The starting design is a 64-residue minibinder that lays its second and third helices against a DUF1249 domain-containing protein from sulfur-oxidizing symbionts.

Target: MQASTLDRSLARQLPSGATLGALGRLCEENYALLTSLVPTVSSLSGRFCANPSNYPPLVMLVTREGPYTQRLFMTHLFSGDQDAAPVSIPDAHLVLYHDAQTLEVEHFGKQMILPVDGLYSNPGLHQKWRANLFLNRWLRFCLSHTYMLTDINKEE

Starting binder: MKSERKKKIRKKVKKWMEKYSGSGDKSVKDKIVKFLIEFVLHDDDDDFEEDEDMLEFIESIAKR

Predicted complex (target, then binder):
Amino acid sequence: MQASTLDRSLARQLPSGATLGALGRLCEENYALLTSLVPTVSSLSGRFCANPSNYPPLVMLVTREGPYTQRLFMTHLFSGDQDAAPVSIPDAHLVLYHDAQTLEVEHFGKQMILPVDGLYSNPGLHQKWRANLFLNRWLRFCLSHTYMLTDINKEE
Amino acid sequence: MKSERKKKIRKKVKKWMEKYSGSGDKSVKDKIVKFLIEFVLHDDDDDFEEDEDMLEFIESIAKR
């Protein structure tokens, strides 16, 4: 019993380096959750959709960015009941690092992101924490609600 | 204690939904907010401080 649950809770509440360590562990957990949701993700490229009954469809775009890096776009589609065009949210832009086994949120929606520079942005660290926590709960929701991704690129 | 925080979170969510009910997109925004809240409220016991962070984050997403 090297680390207790209490110790980890205290580390999460501290604003200093312990918070950075907690972010790292959260991103590792998100990688595990994503690979549980999409076990073959490392070999995928293209557009995928999951449309369980009674829940908004999940859309995922997977692109290769490097030998160990993939970029994911994930969002849900909501149709307007009154002929409105579909609305997508939260429009997550994610980076999947297979060598580090981490999944990170780059941004939500249309956003120009400052260079990754963790040392300069305590506000950025808290914002990254919140974004990746949202992703954690989102992935857990998808796993619990039978979101099964299927390839939609085969239309041709 | 956990029950009180869940009530506070649900009250904040309800206030949020009322804020958007005055817009022309009431049904769409309501669906989105209700859906995102399930990420927060489906679980129970553990880190309620994370739920407040999640509500703030959902609010920031909805404002954008």
């Amino acid at each position: 019993m090297q680390a207790s649950t209490l110790d980890r809770s205290l580390a999460r509440q501290l604003p200093s380096g312990a918070t950075l360590g907690a972010l790292g562990r959260l991103c590792e957990e998100n990688y595990a959750l994503l690979t549980s949701l999409v076990p073959t993700v490392s070999s995928l490229s293209g557009r995928f959709c999951a449309n369980p009954s009674n829940y908004p469809p999940l859309v995922m775009l997977v692109t290769r960015e490097g030998p160990y890096t993939q970029r994911l776009f994930m969002t849900h589609l909501f149709s307007g009941d009154q002929d409105a065009a579909p609305v997508s949210i939260p429009d997550a832009h994610l980076v999947l690092y297979h060598d580090a086994q981490t999944l990170e949120v780059e941004h939500f929606g249309k956003q120009m992101i400052l260079p990754v520079d963790g040392l300069y942005s305590n506000p950025g660290l808290h914002q990254k924490w919140r974004a990746n926590l949202f992703l954690n709960r989102w992935l857990r929701f998808c796993l619990s609600h039978t979101y099964m991704l299927t390839d939609i690129n085969k239309e041709e | 204690m956990k029950s009180e925080r869940k009530k506070k979170i649900r009250k904040k969510v309800k206030k949020w939904m009322e804020k958007y009910s005055g817009s022309g997109d009431k049904s769409v925004k309501d669906k989105i907010v209700k859906f995102l809240i399930e990420f927060v409220l489906h679980d129970d016991d553990d880190d309620f401080e994370e739920d407040e962070d999640m509500l703030e984050f959902i609010e920031s997403i909805a404002k954008r």

On binder helix 2, Val28 and Ile32 rest on the target's strands, while Phe35 and Phe39 meet an aromatic surface that includes target Phe78, Phe134, Trp138 and Phe141. On helix 3, Met54, Phe57 and Ile58 gather around target Phe134. Salt bridges join binder Lys31 to target Asp81, and binder Glu50 and Asp51 to target Arg137. Every structure and binding effect described here is computed, not measured.

Problem: What does p.Glu50Asp/p.Met54Gln/p.Phe57Met do on binder helix 3?

Solution: Predicted binding is about the same, so the starting design stays. Asp50 loses the salt bridge to target Arg137, and Met57 loses contact with target Phe134. Gln54 adds hydrogen bonds to the target backbone at Arg130 and Phe134, which may offset those losses.

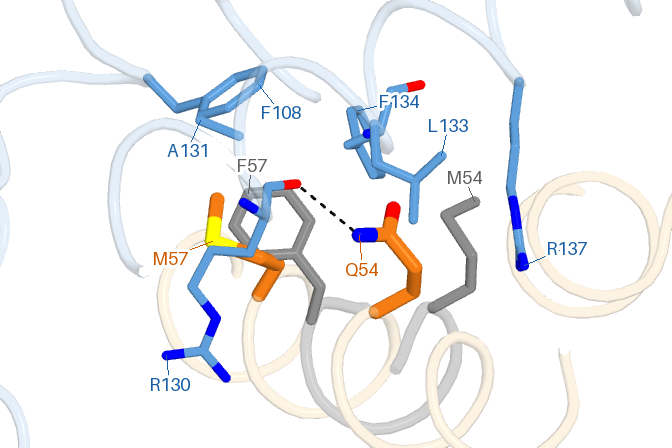
Substitutions p.Met54Gln/p.Phe57Met beside target Arg130, Phe134 and Arg137, with old side chains gray, new ones orange and target residues blue. Each close-up shows one of several predicted models, with close polar atoms joined by dashes; only those that persist from model to model count as bonds in the text.

Problem: What happens with p.Phe57Met alone?

Solution: Predicted binding is weaker, and the binder cannot be placed reliably. The original ring lies against target Phe108, Arg130, Ala131 and Phe134, a site that flexible methionine may fill less well in this version of the binder.

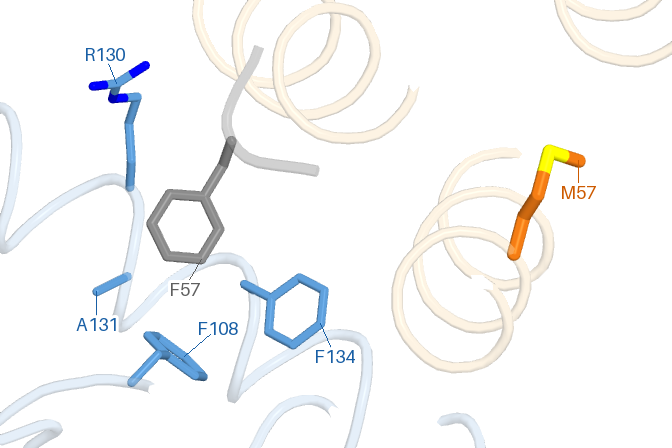
Substitution p.Phe57Met overlaid on the earlier pose, with target Phe108, Arg130, Ala131 and Phe134.

Problem: How does p.Phe35Leu/p.Met54Leu/p.Phe57Val fare, with all three positions still hydrophobic?

Solution: It ranks lower, with no dependable binding arrangement. Exchanging two rings for smaller side chains may loosen the packing near target Phe78 and Phe108, but no single substitution can be blamed.

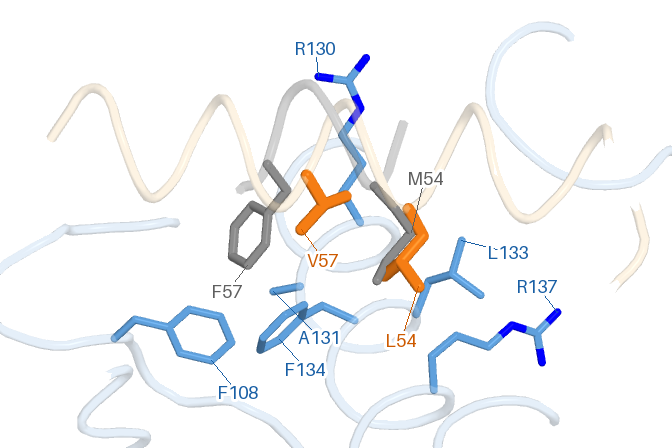
Substitutions p.Met54Leu/p.Phe57Val with target Phe108, Leu133, Phe134 and Arg137.

Problem: What comes of adding a ring to helix 3 with p.Glu56Tyr?

Solution: The ranking hardly moves, and the substitution is not kept. Tyr56 leans on target Arg130, which Glu56 only grazes, but this extra contact brings no evident benefit.

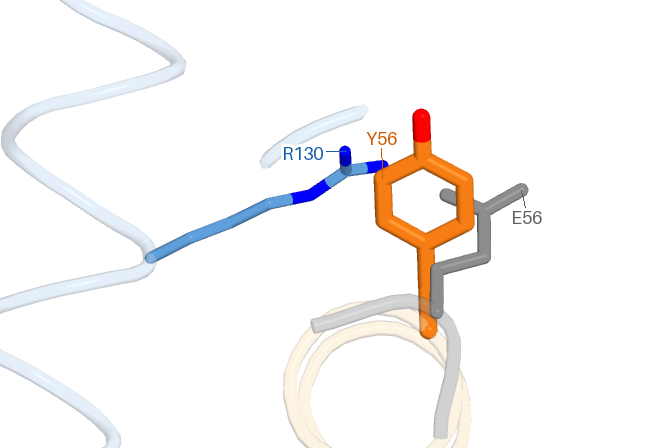
Substitution p.Glu56Tyr beside target Arg130.

Problem: How does the charge reversal p.Glu49Lys on helix 3 affect the design?

Solution: Predicted binding is essentially unchanged, so Glu49 stays. It has no lasting target contact here, and lysine merely brushes target Pro15, which may explain why the charge matters little.

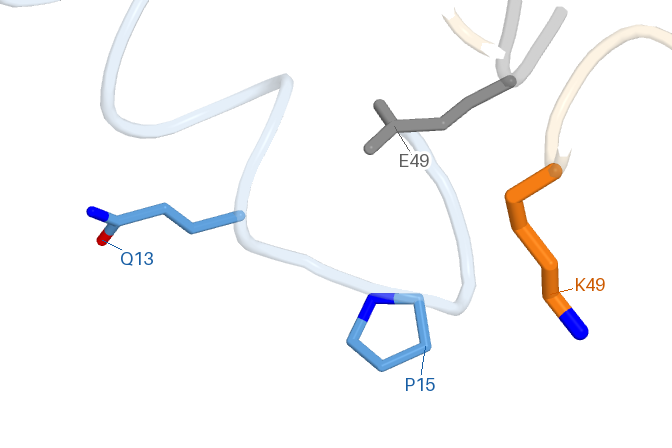
Substitution p.Glu49Lys near target Gln13 and Pro15.

Problem: What follows from p.Val28Ile/p.Phe35Leu/p.Glu56Lys/p.Phe57Gln, spread over helices 2 and 3?

Solution: By the model, this variant is less likely to bind, and its placement is uncertain. Polar Gln57 may suit the surface around target Phe108 poorly, and Lys56 could repel target Arg130. Neither effect can be separated from the helix 2 substitutions.

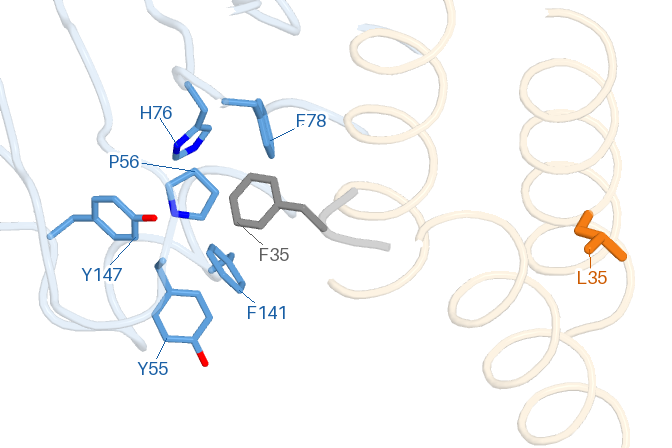
Substitution p.Phe35Leu overlaid on the earlier pose, with target Pro56, His76, Phe78 and Phe141.

Problem: Where does p.Glu50His/p.Glu56Lys/p.Ile61Thr, all on helix 3, rank?

Solution: It ranks lower, and no reliable complex emerges. The salt bridge from Glu50 to target Arg137 is given up, and a less acidic helix plausibly matches the target's arginines less well. Ile61 only skims target Ile89 and Pro90, so its part is unclear.

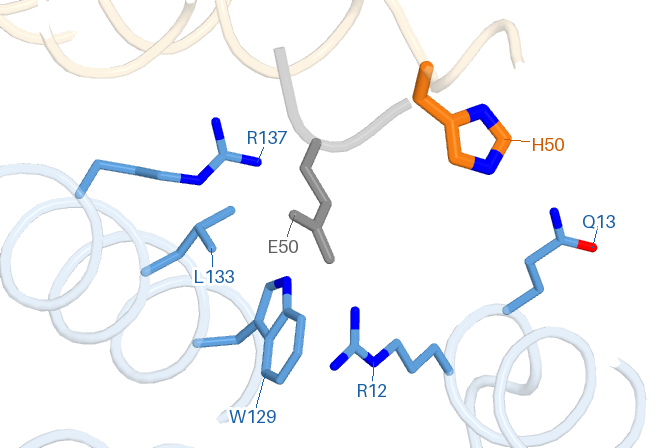
Substitution p.Glu50His overlaid on the earlier pose, with target Trp129, Leu133 and Arg137.

Problem: What is the effect of p.Phe35Lys/p.Asp47Asn/p.Glu50Pro, in helix 2, the following loop and helix 3?

Solution: The combination is predicted to diminish binding, leaving the binder's position unresolved. Lysine would bring charge between target Phe78 and Phe141, while proline removes an acidic partner of target Arg137 and may disturb the helix. Either could contribute.

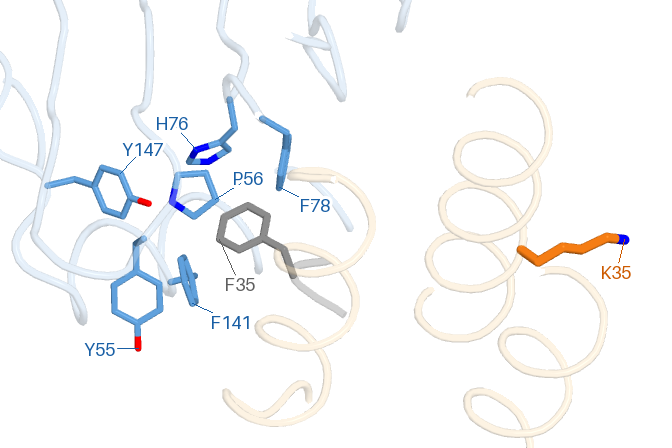
Substitution p.Phe35Lys overlaid on the earlier pose, with target Pro56, Phe78 and Phe141.

Problem: What does the smaller side chain of p.Phe35Thr do on helix 2?

Solution: The modelled interface improves, making this the best design so far. Thr35 lets go of target His76 but still touches Pro56, Phe78 and Phe141. Binder Lys31 now reaches target Phe78, and binder His42 reaches target Arg137, suggesting that less bulk lets neighbouring residues settle closer.

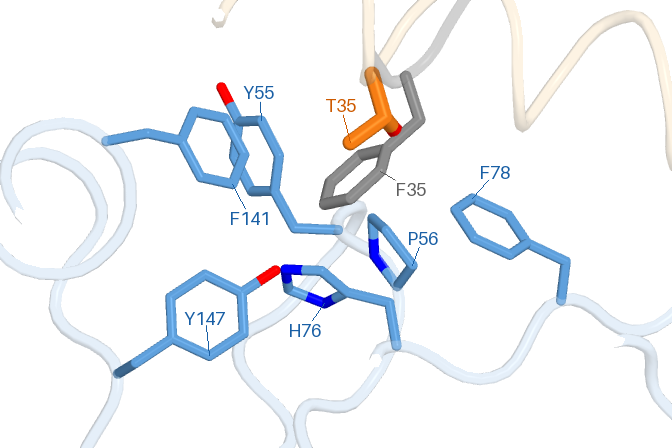
Substitution p.Phe35Thr with target Pro56, His76, Phe78 and Phe141.

Problem: With Thr35 carried forward, how does p.Glu38His/p.Asp46Met/p.Glu50Arg fare?

Solution: Predicted binding is much weaker, with no trustworthy placement. Three acids disappear, including Glu38 on helix 2, which hydrogen-bonds to target His145. Arg50 would also face target Arg137 with a like charge, so repulsion is a plausible contributor.

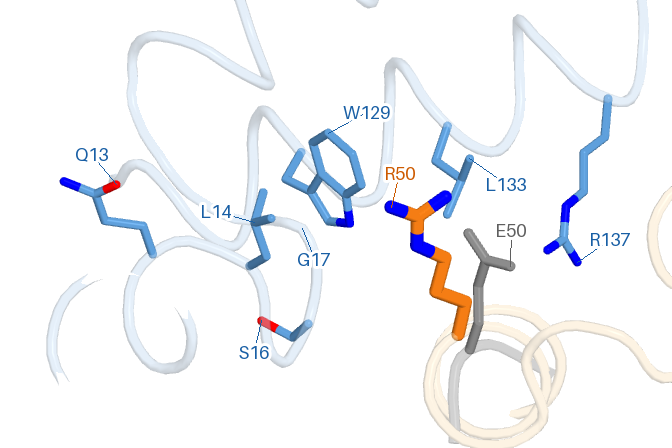
Substitution p.Glu50Arg with target Trp129, Leu133 and Arg137.

Problem: What about p.Ser27Lys/p.Val28Ile/p.Ile32Leu/p.Asp47Leu, mostly early in helix 2?

Solution: The variant ranks far lower and finds no convincing position. Val28 normally rests on target Val87, and Ile32 on target Phe78 and Ile89. Even conservative changes of shape could spoil that fit, although the added positive charge and lost loop acid may also matter.

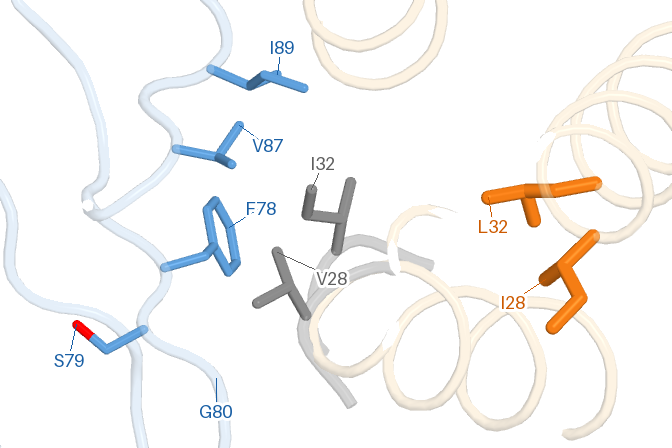
Substitutions p.Val28Ile/p.Ile32Leu overlaid on the earlier pose, with target Phe78, Val87 and Ile89.

Problem: How does the design respond to p.Phe39Arg on helix 2?

Solution: The modelled interface deteriorates sharply, and its geometry becomes uncertain. Phe39 sits among target Phe134, Trp138 and Phe141. Burying a charge among these rings probably strips away its favourable contact with water for little return.

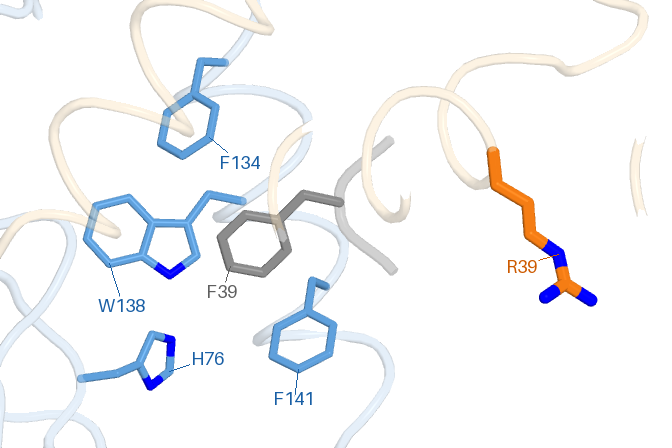
Substitution p.Phe39Arg overlaid on the earlier pose, with target Phe134, Trp138 and Phe141.

Problem: What results from p.Ser27Glu/p.Glu38Gly/p.Phe39Ile/p.Met54Leu, across helices 2 and 3?

Solution: Predicted binding is stronger, and all four substitutions are kept. As the binder shifts, Ile39 retains the aromatic neighbours and adds target Arg137, while Leu54 preserves methionine's contacts. Glu27 hydrogen-bonds to the backbone of target Asp81 despite their like charges, whereas Gly38 gives up the bond to target His145. Binder His42 leaves target Arg137 for Arg140, Phe141 and Ser144. The gain may come from the overall reseating, and no one substitution can claim it.

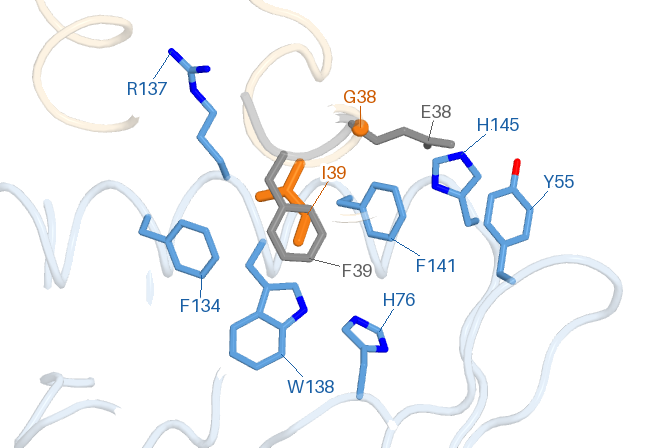
Substitutions p.Glu38Gly/p.Phe39Ile with target Phe134, Arg137, Trp138, Phe141 and His145.

Problem: What does the larger side chain of p.Leu36Phe do on helix 2?

Solution: It is predicted to boost binding greatly, giving a new best design so far. Leu36 touches only target Phe134, but the ring also reaches Ile89 and Pro90. It probably fills a hydrophobic gap between the target's helix and strand, outweighing the lost hydrogen bond from binder His42 to the backbone of target Arg140.

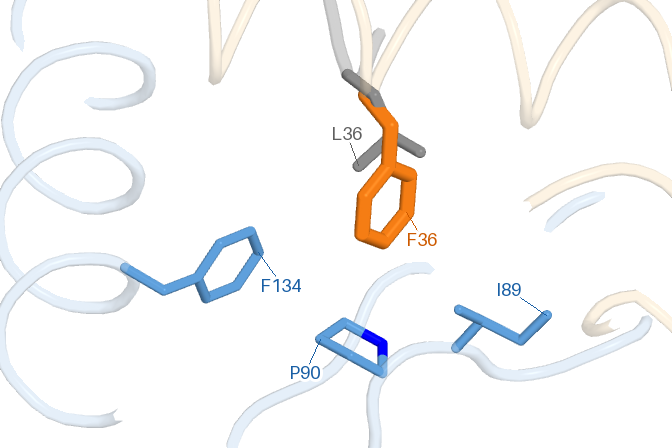
Substitution p.Leu36Phe with target Ile89, Pro90 and Phe134.

Problem: How does p.Val13Ile/p.His42Ala/p.Phe57Met compare, altering helix 1, a loop and helix 3?

Solution: It ranks higher and is carried forward. Ile13 makes no lasting target contact, and Ala42 trades a hydrogen bond to target Ser144 for packing against Phe141. Met57 keeps all the ring's partners, including target Phe134. Binder Asp43 now meets target Arg137, and binder Ile61 settles onto target Ile89 and Pro90. Since p.Phe57Met alone ranks lower in the starting design, its effect seems to depend on its surroundings.

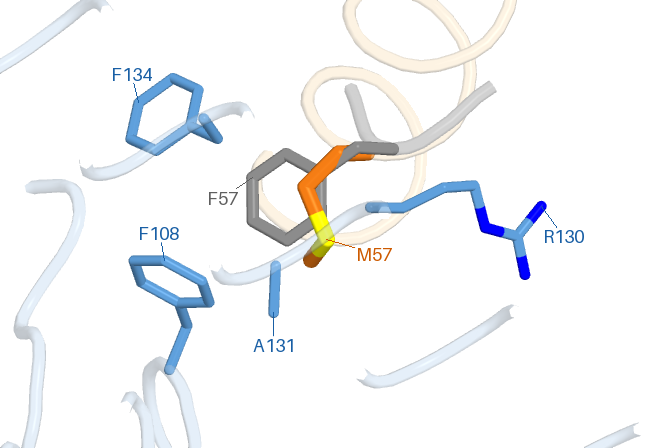
Substitution p.Phe57Met with target Phe108, Arg130, Ala131 and Phe134.

Problem: What does p.Asp25Ser change in the loop before helix 2?

Solution: Predicted binding holds about level, so Asp25 stays. Aspartate only brushes target Gly80 and Gln82, whereas serine hydrogen-bonds to target Asp83. Such peripheral bonds may gain little over bonds to water.

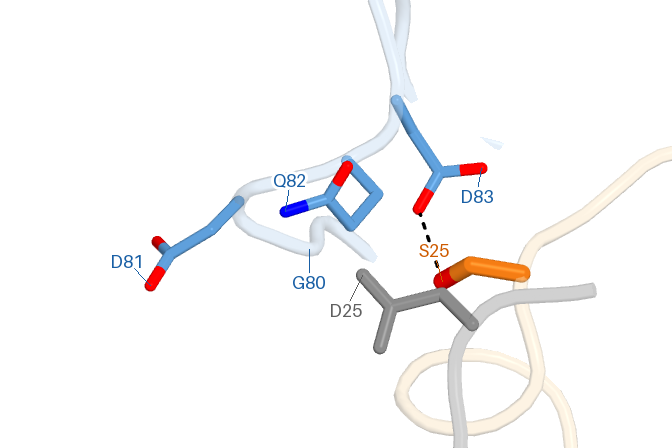
Substitution p.Asp25Ser with target Gly80, Asp81, Gln82 and Asp83.

The best design overall carries p.Val13Ile/p.Ser27Glu/p.Phe35Thr/p.Leu36Phe/p.Glu38Gly/p.Phe39Ile/p.His42Ala/p.Met54Leu/p.Phe57Met. It ranks far above the start, and its interface is predicted with confidence.

Final binder: MKSERKKKIRKKIKKWMEKYSGSGDKEVKDKIVKTFIGIVLADDDDDFEEDEDLLEMIESIAKR

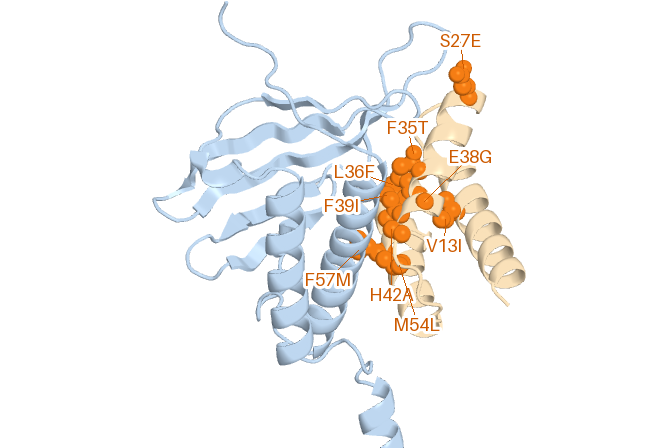
The whole final complex, with the target pale blue, the binder pale orange and side chains that differ from the start as orange spheres.

Against this target, the predictions favor a hydrophobic face built around target Phe134, supplied by binder Phe36, Ile39, Leu54, Met57, Ile58 and Ile61. The clearest individual preferences are for an aromatic ring at binder position 36 and a compact threonine at 35. Position 39 appears to need a nonpolar side chain, while 57 takes phenylalanine or, in suitable surroundings, methionine. Branched Val28 and Ile32 cover the target's strands, and acidic Glu50 and Glu56 pair with target Arg137 and Arg130, respectively.

The predictions disfavor arginine at position 39. On the less direct evidence of combined substitutions, they also discourage lysine at 35, small or polar residues at 57, and losing the acid at 50. Extra contacts from edge positions 25 and 56 do little for predicted binding compared with a close fit across the hydrophobic centre.